# Substitutions in a nanobody against a Geoalkalibacter LuxR family regulator

The starting design was a 120-residue nanobody (VHH) modelled against helices and loops of a LuxR family transcriptional regulator from Geoalkalibacter.

Target sequence: MKIKVLFADDHAVFHECVKALFSPEENIQVIATASDGRTAVRLARELKPDVIVMDLSMPVLNGIDATRQIIAENSAAKVLALSSHKDRKTILSALKAGARGYVVKDAAIAELLQAIEAVGSGRMYLSSHIIDQVIDSLLVGDEDPAREASPLDRLSAREREILQLLAEGRNAREVAKMLSVSPKTIESHRHNIMQKLGVESSSDLIRLAIREGLTTL

Starting nanobody: QVQLVESGGGMVQPGGSLRLSCAASGFTFSDHSMSWVRRAPGKGPEWVSTINWDGSDTSYADSVKGRFTISRDNAKNTLYLQMNSLKPEDTALYYCATLTFERGKIRLHWGQGTQVTVSS

This is the structural model for those sequences.
């Protein structure tokens, strides 16, 4: 029986490459691809894949927040994080969001296939390049990182989603349409977000979102 | 309910060898990666080595690479660490450890440790 994979990565050109790379595999079938985190959450809900390969840096909804939403809706969901980041903070954030594995993007394709099979069978997979950081962090009791490690931790999941969309250049009407709420609701959230973060301007809000890794650029 | 019991420690001279064992129970051993961790006198804990569930993938801290070999026997629910060319700086309390997922949260489990002392 083939492992049904949802592949979520914002580099759409790689979707065809991934499908071709997995085509000869008897064990793995890519049943869908997603180019943003909101699409990934929707397809995970609709298709119930065996494994979700989740790029952590995606537009609209980043992969860590997408993982949180998927796991909140289905605690049995199996997410394999795929990221260019090797830093302790990013790795731990993905695992705390519920990812069952973490593979760095520069790993060989054979490692990605192995990780998909491991996670699909209910095992944890951590790339050999990062295992020492995870173990060291857990051993020293770093599960409570420095107080206020990210000011974005004060935001709700919805507030982080709205902040990411605004930081990516969408206006309140566009965000409202995407989230199926009124523009007045988005403006209310924006003011609440600014209040919680202690920022006075939209430009400061956007800079903070980028600095804290909610989105890029 | 996870239980990890280390054994095989002792005193050896520099250049000597020891083999540590860890008896595991209370979880499905063959579904988990296993690690060795050590705590030297006056220092915090240090990761030493990890082996995945079927033994096909191993990793080592730079300080022990080439001298230590991690292995496992899934039929006996036992983890091993073969330590060769031992140095005084390898003196530590050695722990067997594993990670589990419990309601979507990662948890570290470790045993009581076994003492390794390398001195002339």
């Amino acid at each position: 029986m083939k492992i049904k994979v949802l592949f979520a990565d914002d580099h759409a050109v790689f979707h065809e490459c991934v499908k071709a790379l997995f085509s000869p595999e008897e064990n793995i079938q890519v049943i869908a691809t997603a180019s943003d985190g909101r699409t990934a959450v929707r397809l995970a809900r609709e298709l119930k894949p065996d494994v979700i390969v989740m790029d952590l840096s995606m537009p609209v909804l980043n992969g860590i927040d997408a993982t949180r939403q998927i796991i909140a809706e289905n605690s049995a969901a199996k997410v394999l994080a795929l990221s260019s980041h090797k830093d302790r903070k990013t790795i731990l954030s993905a695992l705390k969001a519920g990812a069952r594995g973490y593979v760095v993007k520069d790993a060989a394709i054979a490692e990605l296939l192995q990780a998909i099979e491991a996670v699909g069978s209910g095992r944890m997979y951590l790339s050999s390049h990062i295992i020492d950081q995870v173990i060291d962090s857990l051993l020293v009791g770093d599960e409570d990182p420095a107080r206020e490690a990210s000011p974005l931790d004060r935001l709700s999941a919805r507030e982080r989603e709205i902040l990411q969309l605004l930081a990516e250049g969408r206006n309140a009407r566009e965000v409202a349409k995407m989230l199926s709420v009124s523009p007045k609701t988005i403006e209310s959230h924006r003011h609440n977000i600014m209040q919680k973060l202690g920022v006075e301007s939209s430009s400061d809000l956007i800079r903070l979102a980028i600095r804290e890794g909610l989105t890029t650029l | 309910q996870v239980q990890l019991v280390e054994s095989g420690g002792g005193m050896v001279q520099p250049g000597g060898s020891l083999r540590l064992s860890c008896a595991a129970s209370g979880f499905t051993f063959s579904d988990h990666s296993m690690s060795w961790v050590r705590r030297a006198p006056g220092k915090g804990p240090e990761w030493v080595s990890t082996i995945n569930w079927d033994g096909s993938d191993t990793s080592y801290a730079d300080s022990v690479k080439g001298r230590f070999t991690i292995s496992r026997d899934n039929a006996k629910n036992t983890l091993y660490l073969q330590m060769n060319s031992l140095k005084p700086e390898d003196t530590a309390l050695y722990y067997c450890a594993t990670l589990t997922f419990e309601r979507g949260k990662i948890r570290l489990h470790w045993g009581q440790g076994t003492q390794v002392t390398v001195s002339s």

Numbering is sequential along each chain, with no antibody scheme. The binder's CDR3 residues Leu99, Phe101, Ile106 and Leu108 covered a mostly hydrophobic patch around target Met124 and Leu138. Its framework residues Val37, Pro45, Trp47 and Trp110, with CDR2 Thr50, lined the target helix from Ile131 to Leu139. Binder Asp31 and Trp53 met target Arg123.

All structures and binding effects were computed, and none was tested experimentally. Each mutant was built from and compared with the incumbent, the best design so far.

## Ser33Tyr and Phe101Leu

Binder Ser33 in CDR1 had no stable contact, while Phe101 lay against target Arg100 and Met124. With both substitutions introduced, the predicted verdict for binding was a large improvement, and this mutant became the incumbent.

Tyr33 met target Tyr125, Leu126 and Ile131 and hydrogen-bonded to the Leu126 backbone, while Leu101 kept the phenylalanine's partners. The tyrosine plausibly filled unused space, although the pairing obscured each substitution's share.

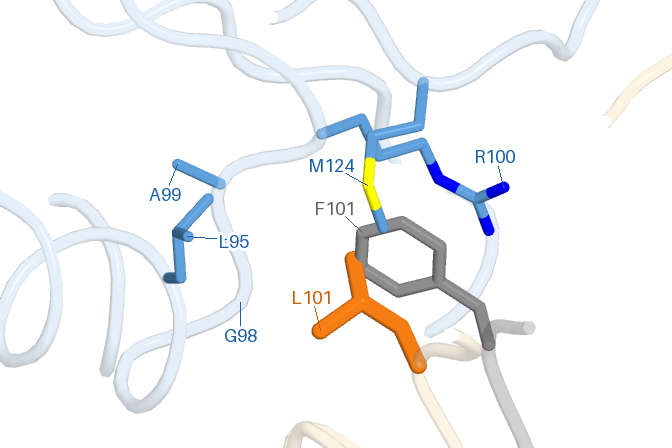
Phe101Leu, with the old side chain gray, the new one orange, and target residues including Arg100 and Met124 blue. These views use one predicted model apiece and draw its polar contacts as dashes; the text follows the consensus of the predictions, so the two can differ.

## Tyr33Glu and Ser35Gly

Binder Tyr33 engaged target Tyr125, Leu126 and Ile131, and nearby Ser35 grazed target Ile135. Computed against the incumbent, the pair was strongly negative for binding.

Glu33 kept the backbone hydrogen bond but packed only against Ile131. Exchanging a ring for a charge probably suited this nonpolar surface poorly, and glycine may have loosened CDR1.

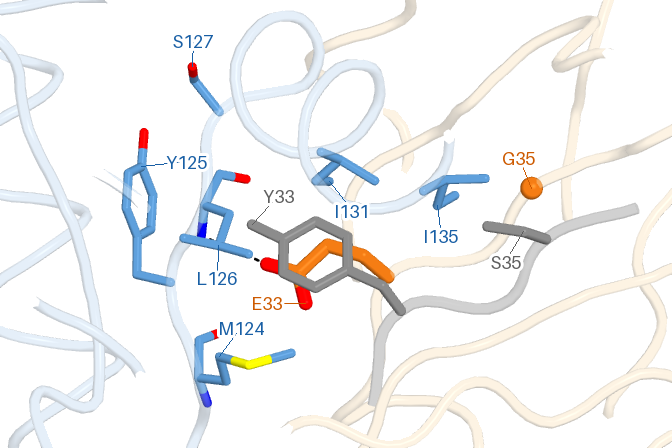
Tyr33Glu and Ser35Gly beside target Leu126, Ile131 and Ile135.

## Thr50Tyr and Leu108Tyr

Binder Thr50 rested on target Ile131, and Leu108 on target Leu138 and Leu139. Put simply, the two tyrosines were predicted to make the binder stick less tightly.

Tyr50 added target Ser128 and Tyr108 added target Ile135, which binder Leu99 lost. The larger rings may have disrupted existing packing.

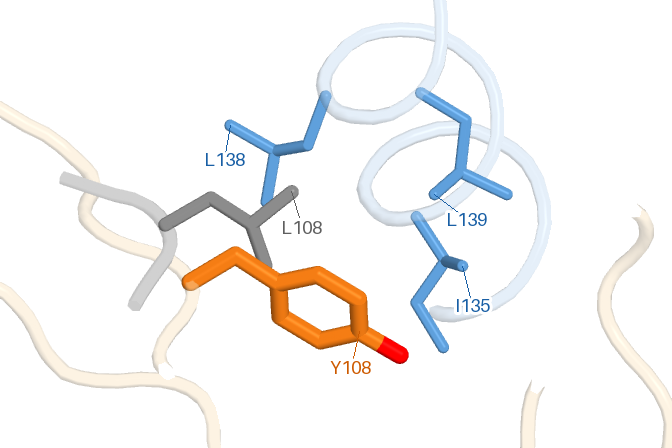
Leu108Tyr with target Ile135, Leu138 and Leu139.

## Asp31Trp and Leu101Val

Binder Asp31 in CDR1 formed a salt bridge with target Arg123, and Leu101 touched target Arg100 and Met124. Judged against the incumbent, the mutant had diminished predicted binding.

Trp31 lay against Arg123 without pairing its charge, and the shorter Val101 scarcely reached Met124. Either loss could have accounted for the decline.

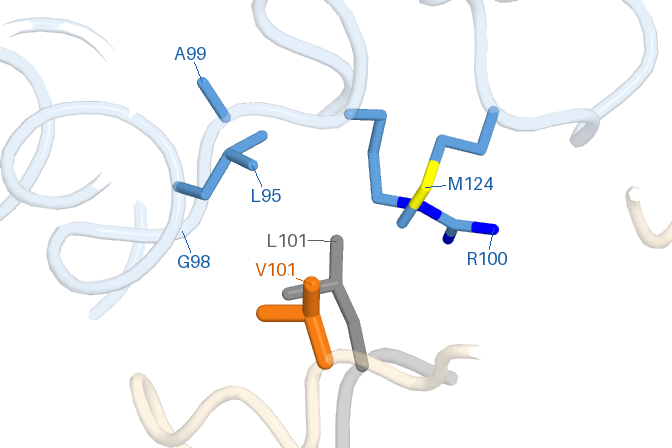
Leu101Val near target Arg100 and Met124.

## Thr100Phe and Ile106Trp

In the binder's CDR3, Thr100 brushed target Met124, while Ile106 sat against target Leu95 and Leu138. Once the aromatics were introduced, the modelled verdict was impaired binding.

Phe100 found no lasting partner, and Trp106 met Leu95 and Met124 but left Leu138. Binder Leu101 lost Met124, and Tyr33 traded target Tyr125 for it, suggesting that the added bulk disturbed neighbouring side chains.

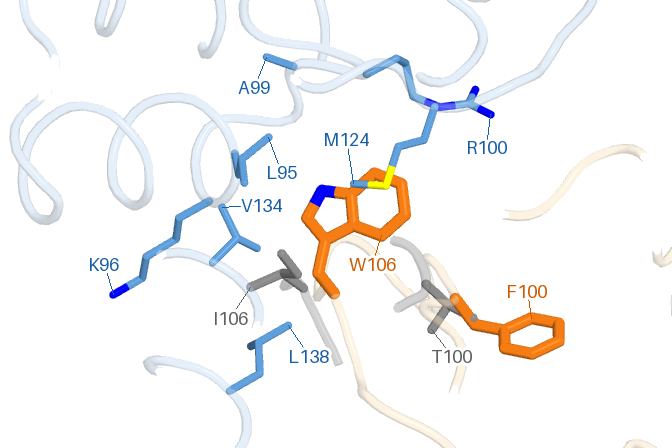
Ile106Trp and Thr100Phe with target Leu95, Met124 and Leu138.

## Thr50Met and Asp57His

In the binder's CDR2, Thr50 contacted target Ile131 and Asp57 skimmed target Ser128. The computed comparison with the incumbent came out heavily negative for binding.

Met50 retained Ile131, both new residues touched Ser128, and His57 hydrogen-bonded to it. These added contacts did not explain the decline.

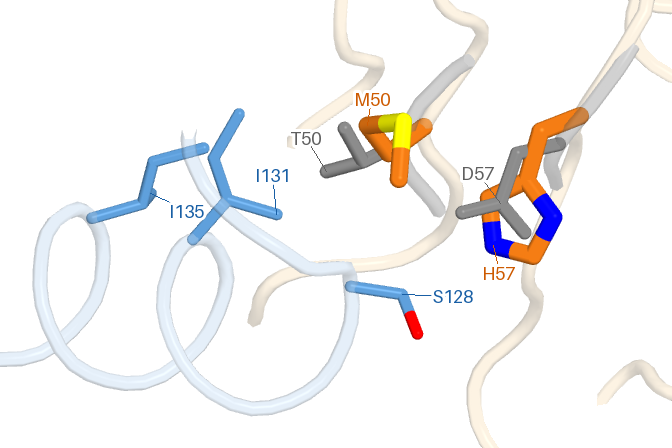
Thr50Met and Asp57His near target Ser128 and Ile131.

## Tyr33Phe and Ser59Asn

Binder Tyr33 hydrogen-bonded to the backbone of target Leu126, while Ser59 only just reached target Ser128. In short, this mutant was expected to hold the target far less tightly.

Phe33 still met target Leu126 and Ile131 but lost the hydrogen bond and target Tyr125. Asn59 settled against Ser128. The missing hydroxyl was a likely cause, though it was not tested alone.

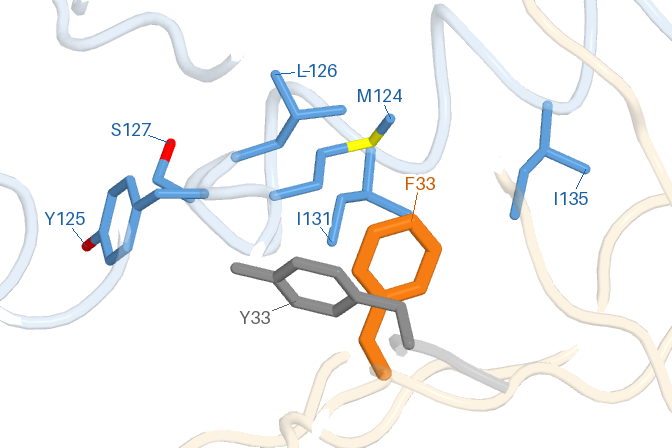
Tyr33Phe beside target Tyr125, Leu126 and Ile131.

## Tyr33Gln and Asp57Glu

Binder Tyr33 lay across target Tyr125, Leu126 and Ile131, and Asp57 lightly touched target Ser128. Relative to the incumbent, the substitutions conferred weaker predicted binding.

Gln33 preserved the backbone hydrogen bond without the packing, and Glu57 grazed target Gln114. Binder Trp47 also lost target Ile135, and Leu101 lost target Met124. The hydrogen bond alone seemed insufficient at position 33.

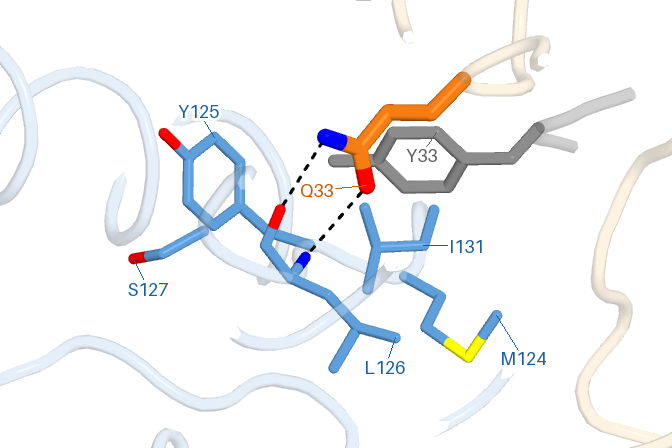
Tyr33Gln with target Tyr125, Leu126 and Ile131.

## Asp31Gly and Trp53Asp

Binder Asp31 paired with target Arg123, and Trp53 in CDR2 covered target Ala118, Arg123 and Tyr125. With both replaced, the predicted verdict was severe impairment of binding.

The binder could not be placed reliably, so its new contacts were unknown. Removing a salt bridge and a broad aromatic surface together probably undermined this edge of the interface.

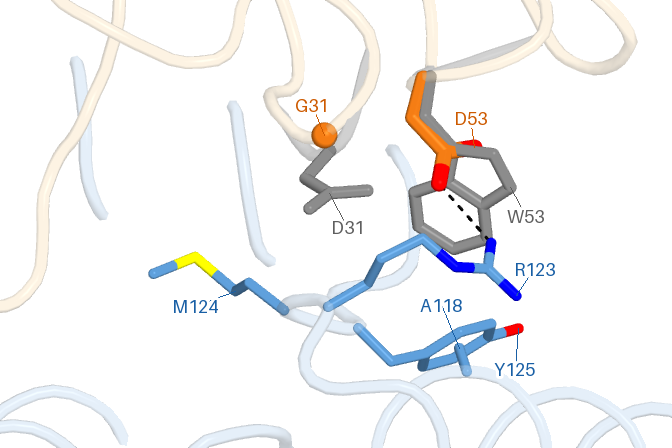
Trp53Asp and Asp31Gly with target Ala118, Arg123 and Tyr125.

## Thr50Ile and Arg107Lys

Binder Thr50 touched target Ile131, while Arg107 in CDR3 had no consistent partner. Computed against the incumbent, the outcome was positive for binding, and both substitutions were carried forward.

Ile50 spanned target Ile131, Asp132 and Ile135, whereas Lys107 merely brushed target Leu138. Binder Trp47 gained a hydrogen bond to target Asp136, although Tyr33 lost target Tyr125 and Leu99 lost Ile135. Isoleucine keeps threonine's branching with more nonpolar surface, which plausibly suited the helix, but Lys107 may also have contributed.

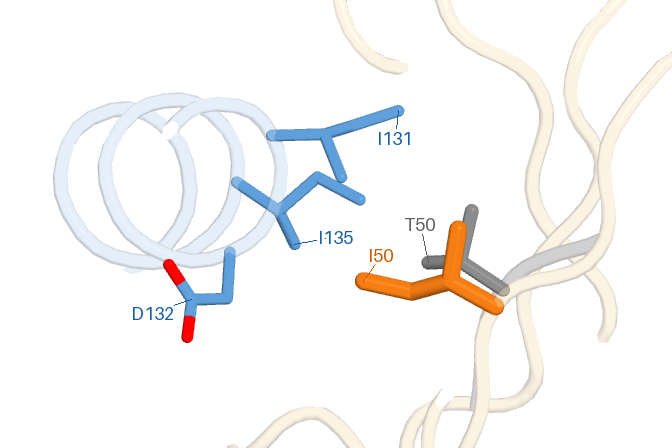
Thr50Ile beside target Ile131, Asp132 and Ile135.

## Tyr33Ser and Leu101Phe

In the new incumbent, Tyr33 engaged the target's Leu126 backbone and Ile131, and Leu101 met target Leu95 and Met124. Put simply, restoring these two starting residues was predicted to loosen binding greatly.

No dependable arrangement of the complex emerged. The result suggested that Tyr33, Leu101 or both still mattered with Ile50 present.

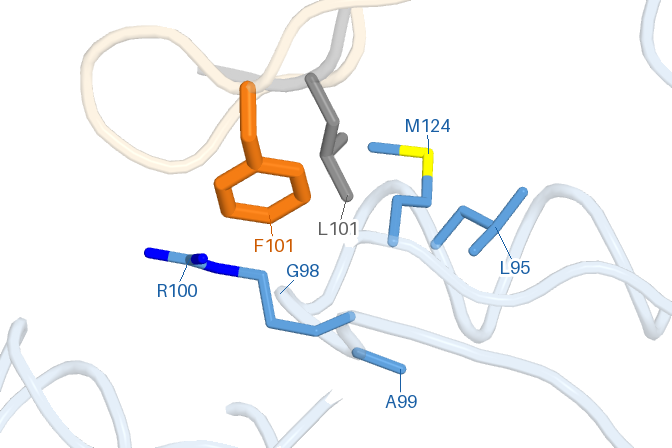
Leu101Phe near target Leu95, Arg100 and Met124.

## Tyr33Trp and Trp53Phe

Binder Tyr33 hydrogen-bonded to target Leu126, and Trp53 rested on target Ala118, Arg123 and Tyr125. Judged against the incumbent, these aromatic exchanges conferred greatly diminished modelled binding.

Trp33 touched target Leu126 and Ile131 but bonded to the backbone of target Met124 instead. Phe53 lost Tyr125, and binder Trp47 lost its bond to target Asp136. Ring size and donor position apparently mattered beyond aromatic character.

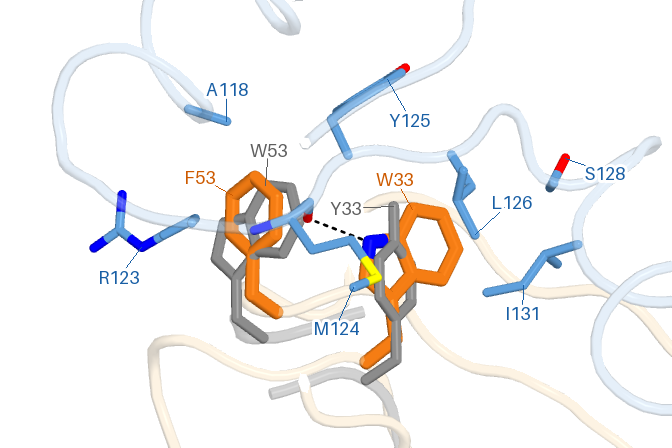
Tyr33Trp and Trp53Phe with target Arg123, Met124, Tyr125 and Leu126.

## Ser30Arg and Ser35Arg

In the binder's CDR1, Ser30 made glancing contact with target Arg123, as did Ser35 with target Ile135. With arginines introduced, the computed verdict was a large impairment of binding.

The binding geometry was uncertain. Arg30 may have repelled Arg123, and Arg35 may have forced a bulky charge against the hydrophobic helix face.

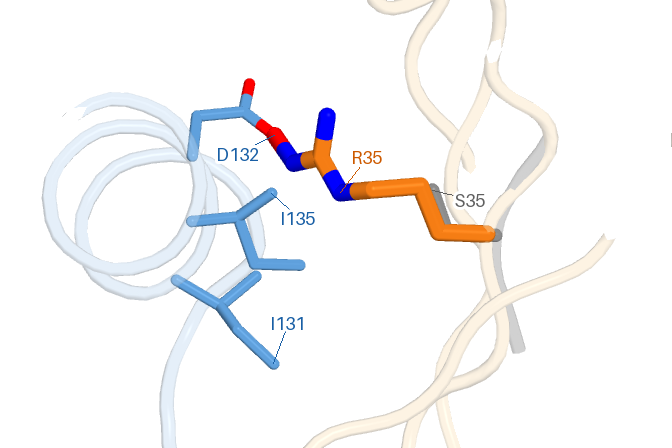
Ser35Arg with target Ile131, Asp132 and Ile135.

## Asp31Asn and Leu99Thr

Binder Asp31 supplied the salt bridge to target Arg123, while Leu99 nestled among target Met124, Ile131 and Val134. Against the incumbent, the computed outcome was sharply negative for binding.

The model gave no trustworthy placement. Asparagine lacks aspartate's charge and threonine is smaller and more polar than leucine, so both regions may have suffered.

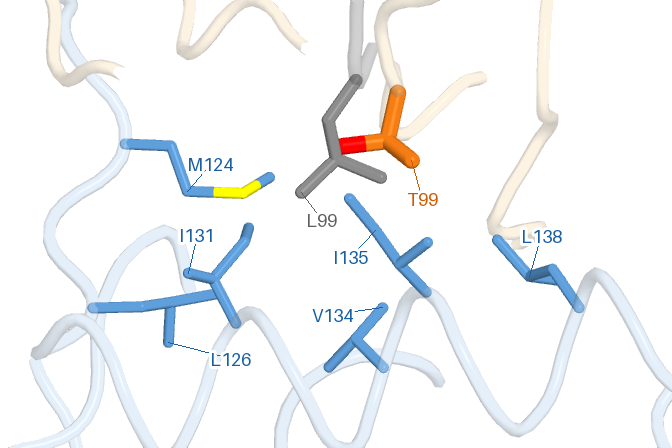
Leu99Thr among target Met124, Ile131 and Val134.

## Ile50Tyr and Leu101Lys

Binder Ile50 lay along target Ile131, Asp132 and Ile135, and Leu101 against target Leu95 and Met124. In plain terms, the mutant was predicted to stick much less tightly.

Its contacts could not be assigned with confidence. Tyrosine may again have been too large at position 50, while lysine would have brought charge to nonpolar partners.

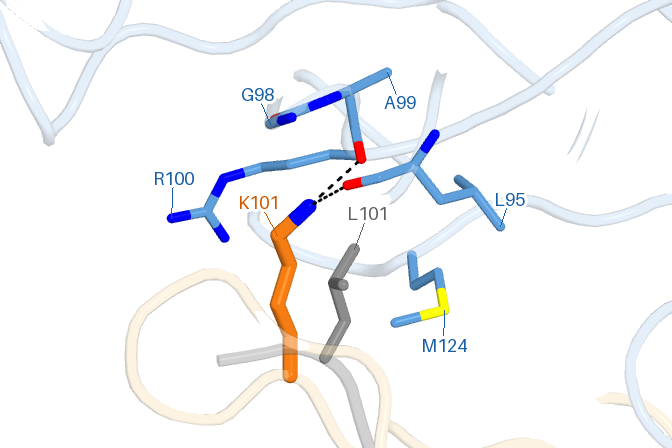
Leu101Lys near target Leu95, Arg100 and Met124.

## Ser30Gly and Ser35Arg

Binder Ser30 and Ser35 only skimmed target Arg123 and Ile135, respectively. Compared with the incumbent, the pair conferred far weaker predicted binding.

The binder's position was again unresolved. Arg35 had now fared badly alongside two different residues at position 30, which suggested crowding at position 35 without proving it.

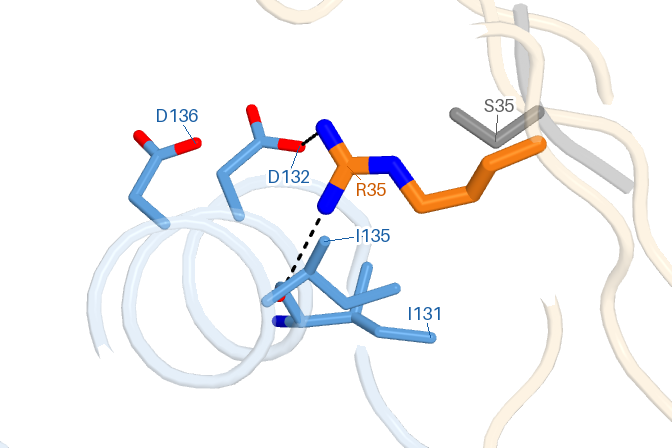
Ser35Arg beside target Ile131, Ile135 and Asp136.

## Tyr33Ser and Ile50Thr

Binder Tyr33 held the backbone of target Leu126, and Ile50 covered target Ile131, Asp132 and Ile135. With both reverted, the modelled verdict was greatly impaired binding.

Ser33 hardly reached Ile131, and Thr50 met target Ser128 and Ile131. Binder Leu99 exchanged target Met124 and Ile131 for Ile135, and Trp47 lost its bond to target Asp136. The smaller side chains probably left the central interface underfilled.

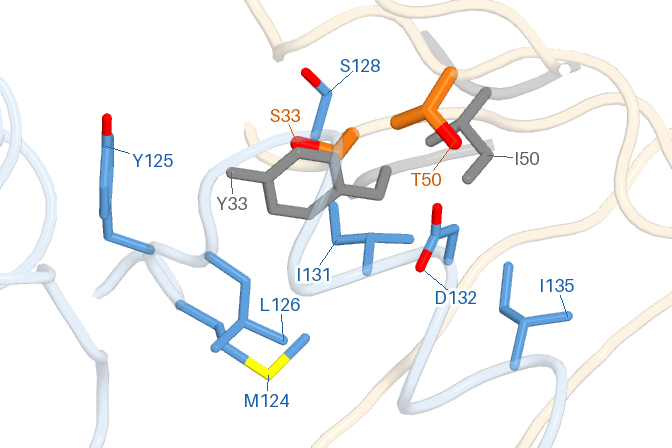
Ile50Thr and Tyr33Ser with target Leu126, Ile131 and Ile135.

## Asp31Glu and Tyr33Ser

Binder Asp31 paired with target Arg123, and Tyr33 contacted target Leu126 and Ile131. Computed against the incumbent, the result was strongly negative for binding.

No reliable binding mode was found. Glutamate preserved the charge, making the lost tyrosine the likelier cause, although the longer acid could also have fitted poorly.

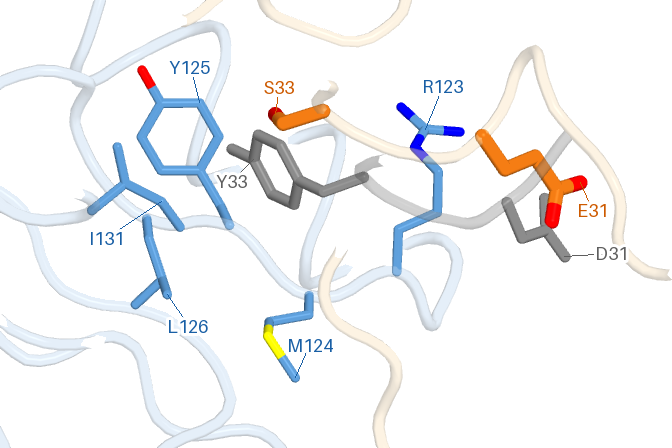
Tyr33Ser and Asp31Glu near target Arg123, Leu126 and Ile131.

## The resulting design and the target's preferences

The best design carried Ser33Tyr, Thr50Ile, Phe101Leu and Arg107Lys. It was predicted to bind far better than the starting nanobody, and its interface was modelled with confidence.

Final nanobody: QVQLVESGGGMVQPGGSLRLSCAASGFTFSDHYMSWVRRAPGKGPEWVSIINWDGSDTSYADSVKGRFTISRDNAKNTLYLQMNSLKPEDTALYYCATLTLERGKIKLHWGQGTQVTVSS

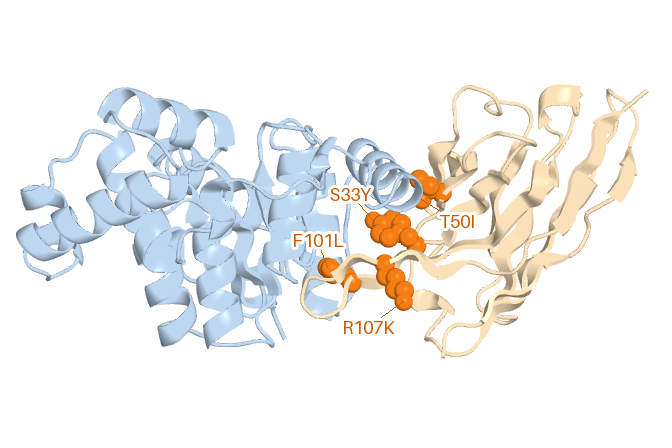
The whole final complex, with the target pale blue, the binder pale orange, and side chains that differ from the start as orange spheres.

Because substitutions always came in pairs, preferences at single positions remained inferences. The predictions favored tyrosine at binder position 33, combining a ring against target Ile131 with a hydrogen bond to the target's Leu126 backbone. They also favored medium-sized aliphatic residues: Ile50 against the target helix, and Leu99, Leu101, Ile106 and Leu108 over the patch containing target Leu95, Met124 and Leu138. Around target Arg123, they favored keeping the binder's acidic Asp31 and broad, aromatic Trp53. Framework Val37, Pro45, Trp47 and Trp110 completed the interface but were never varied.

The predictions argued against arginine at binder position 35, tyrosine or methionine at 50, bulky aromatics at 106 and 108, and polar or charged replacements for the leucines at 99 and 101. Overall, they favored closely fitted hydrophobic packing with a few well-placed polar bonds, and additional contacts alone were no guarantee of improvement.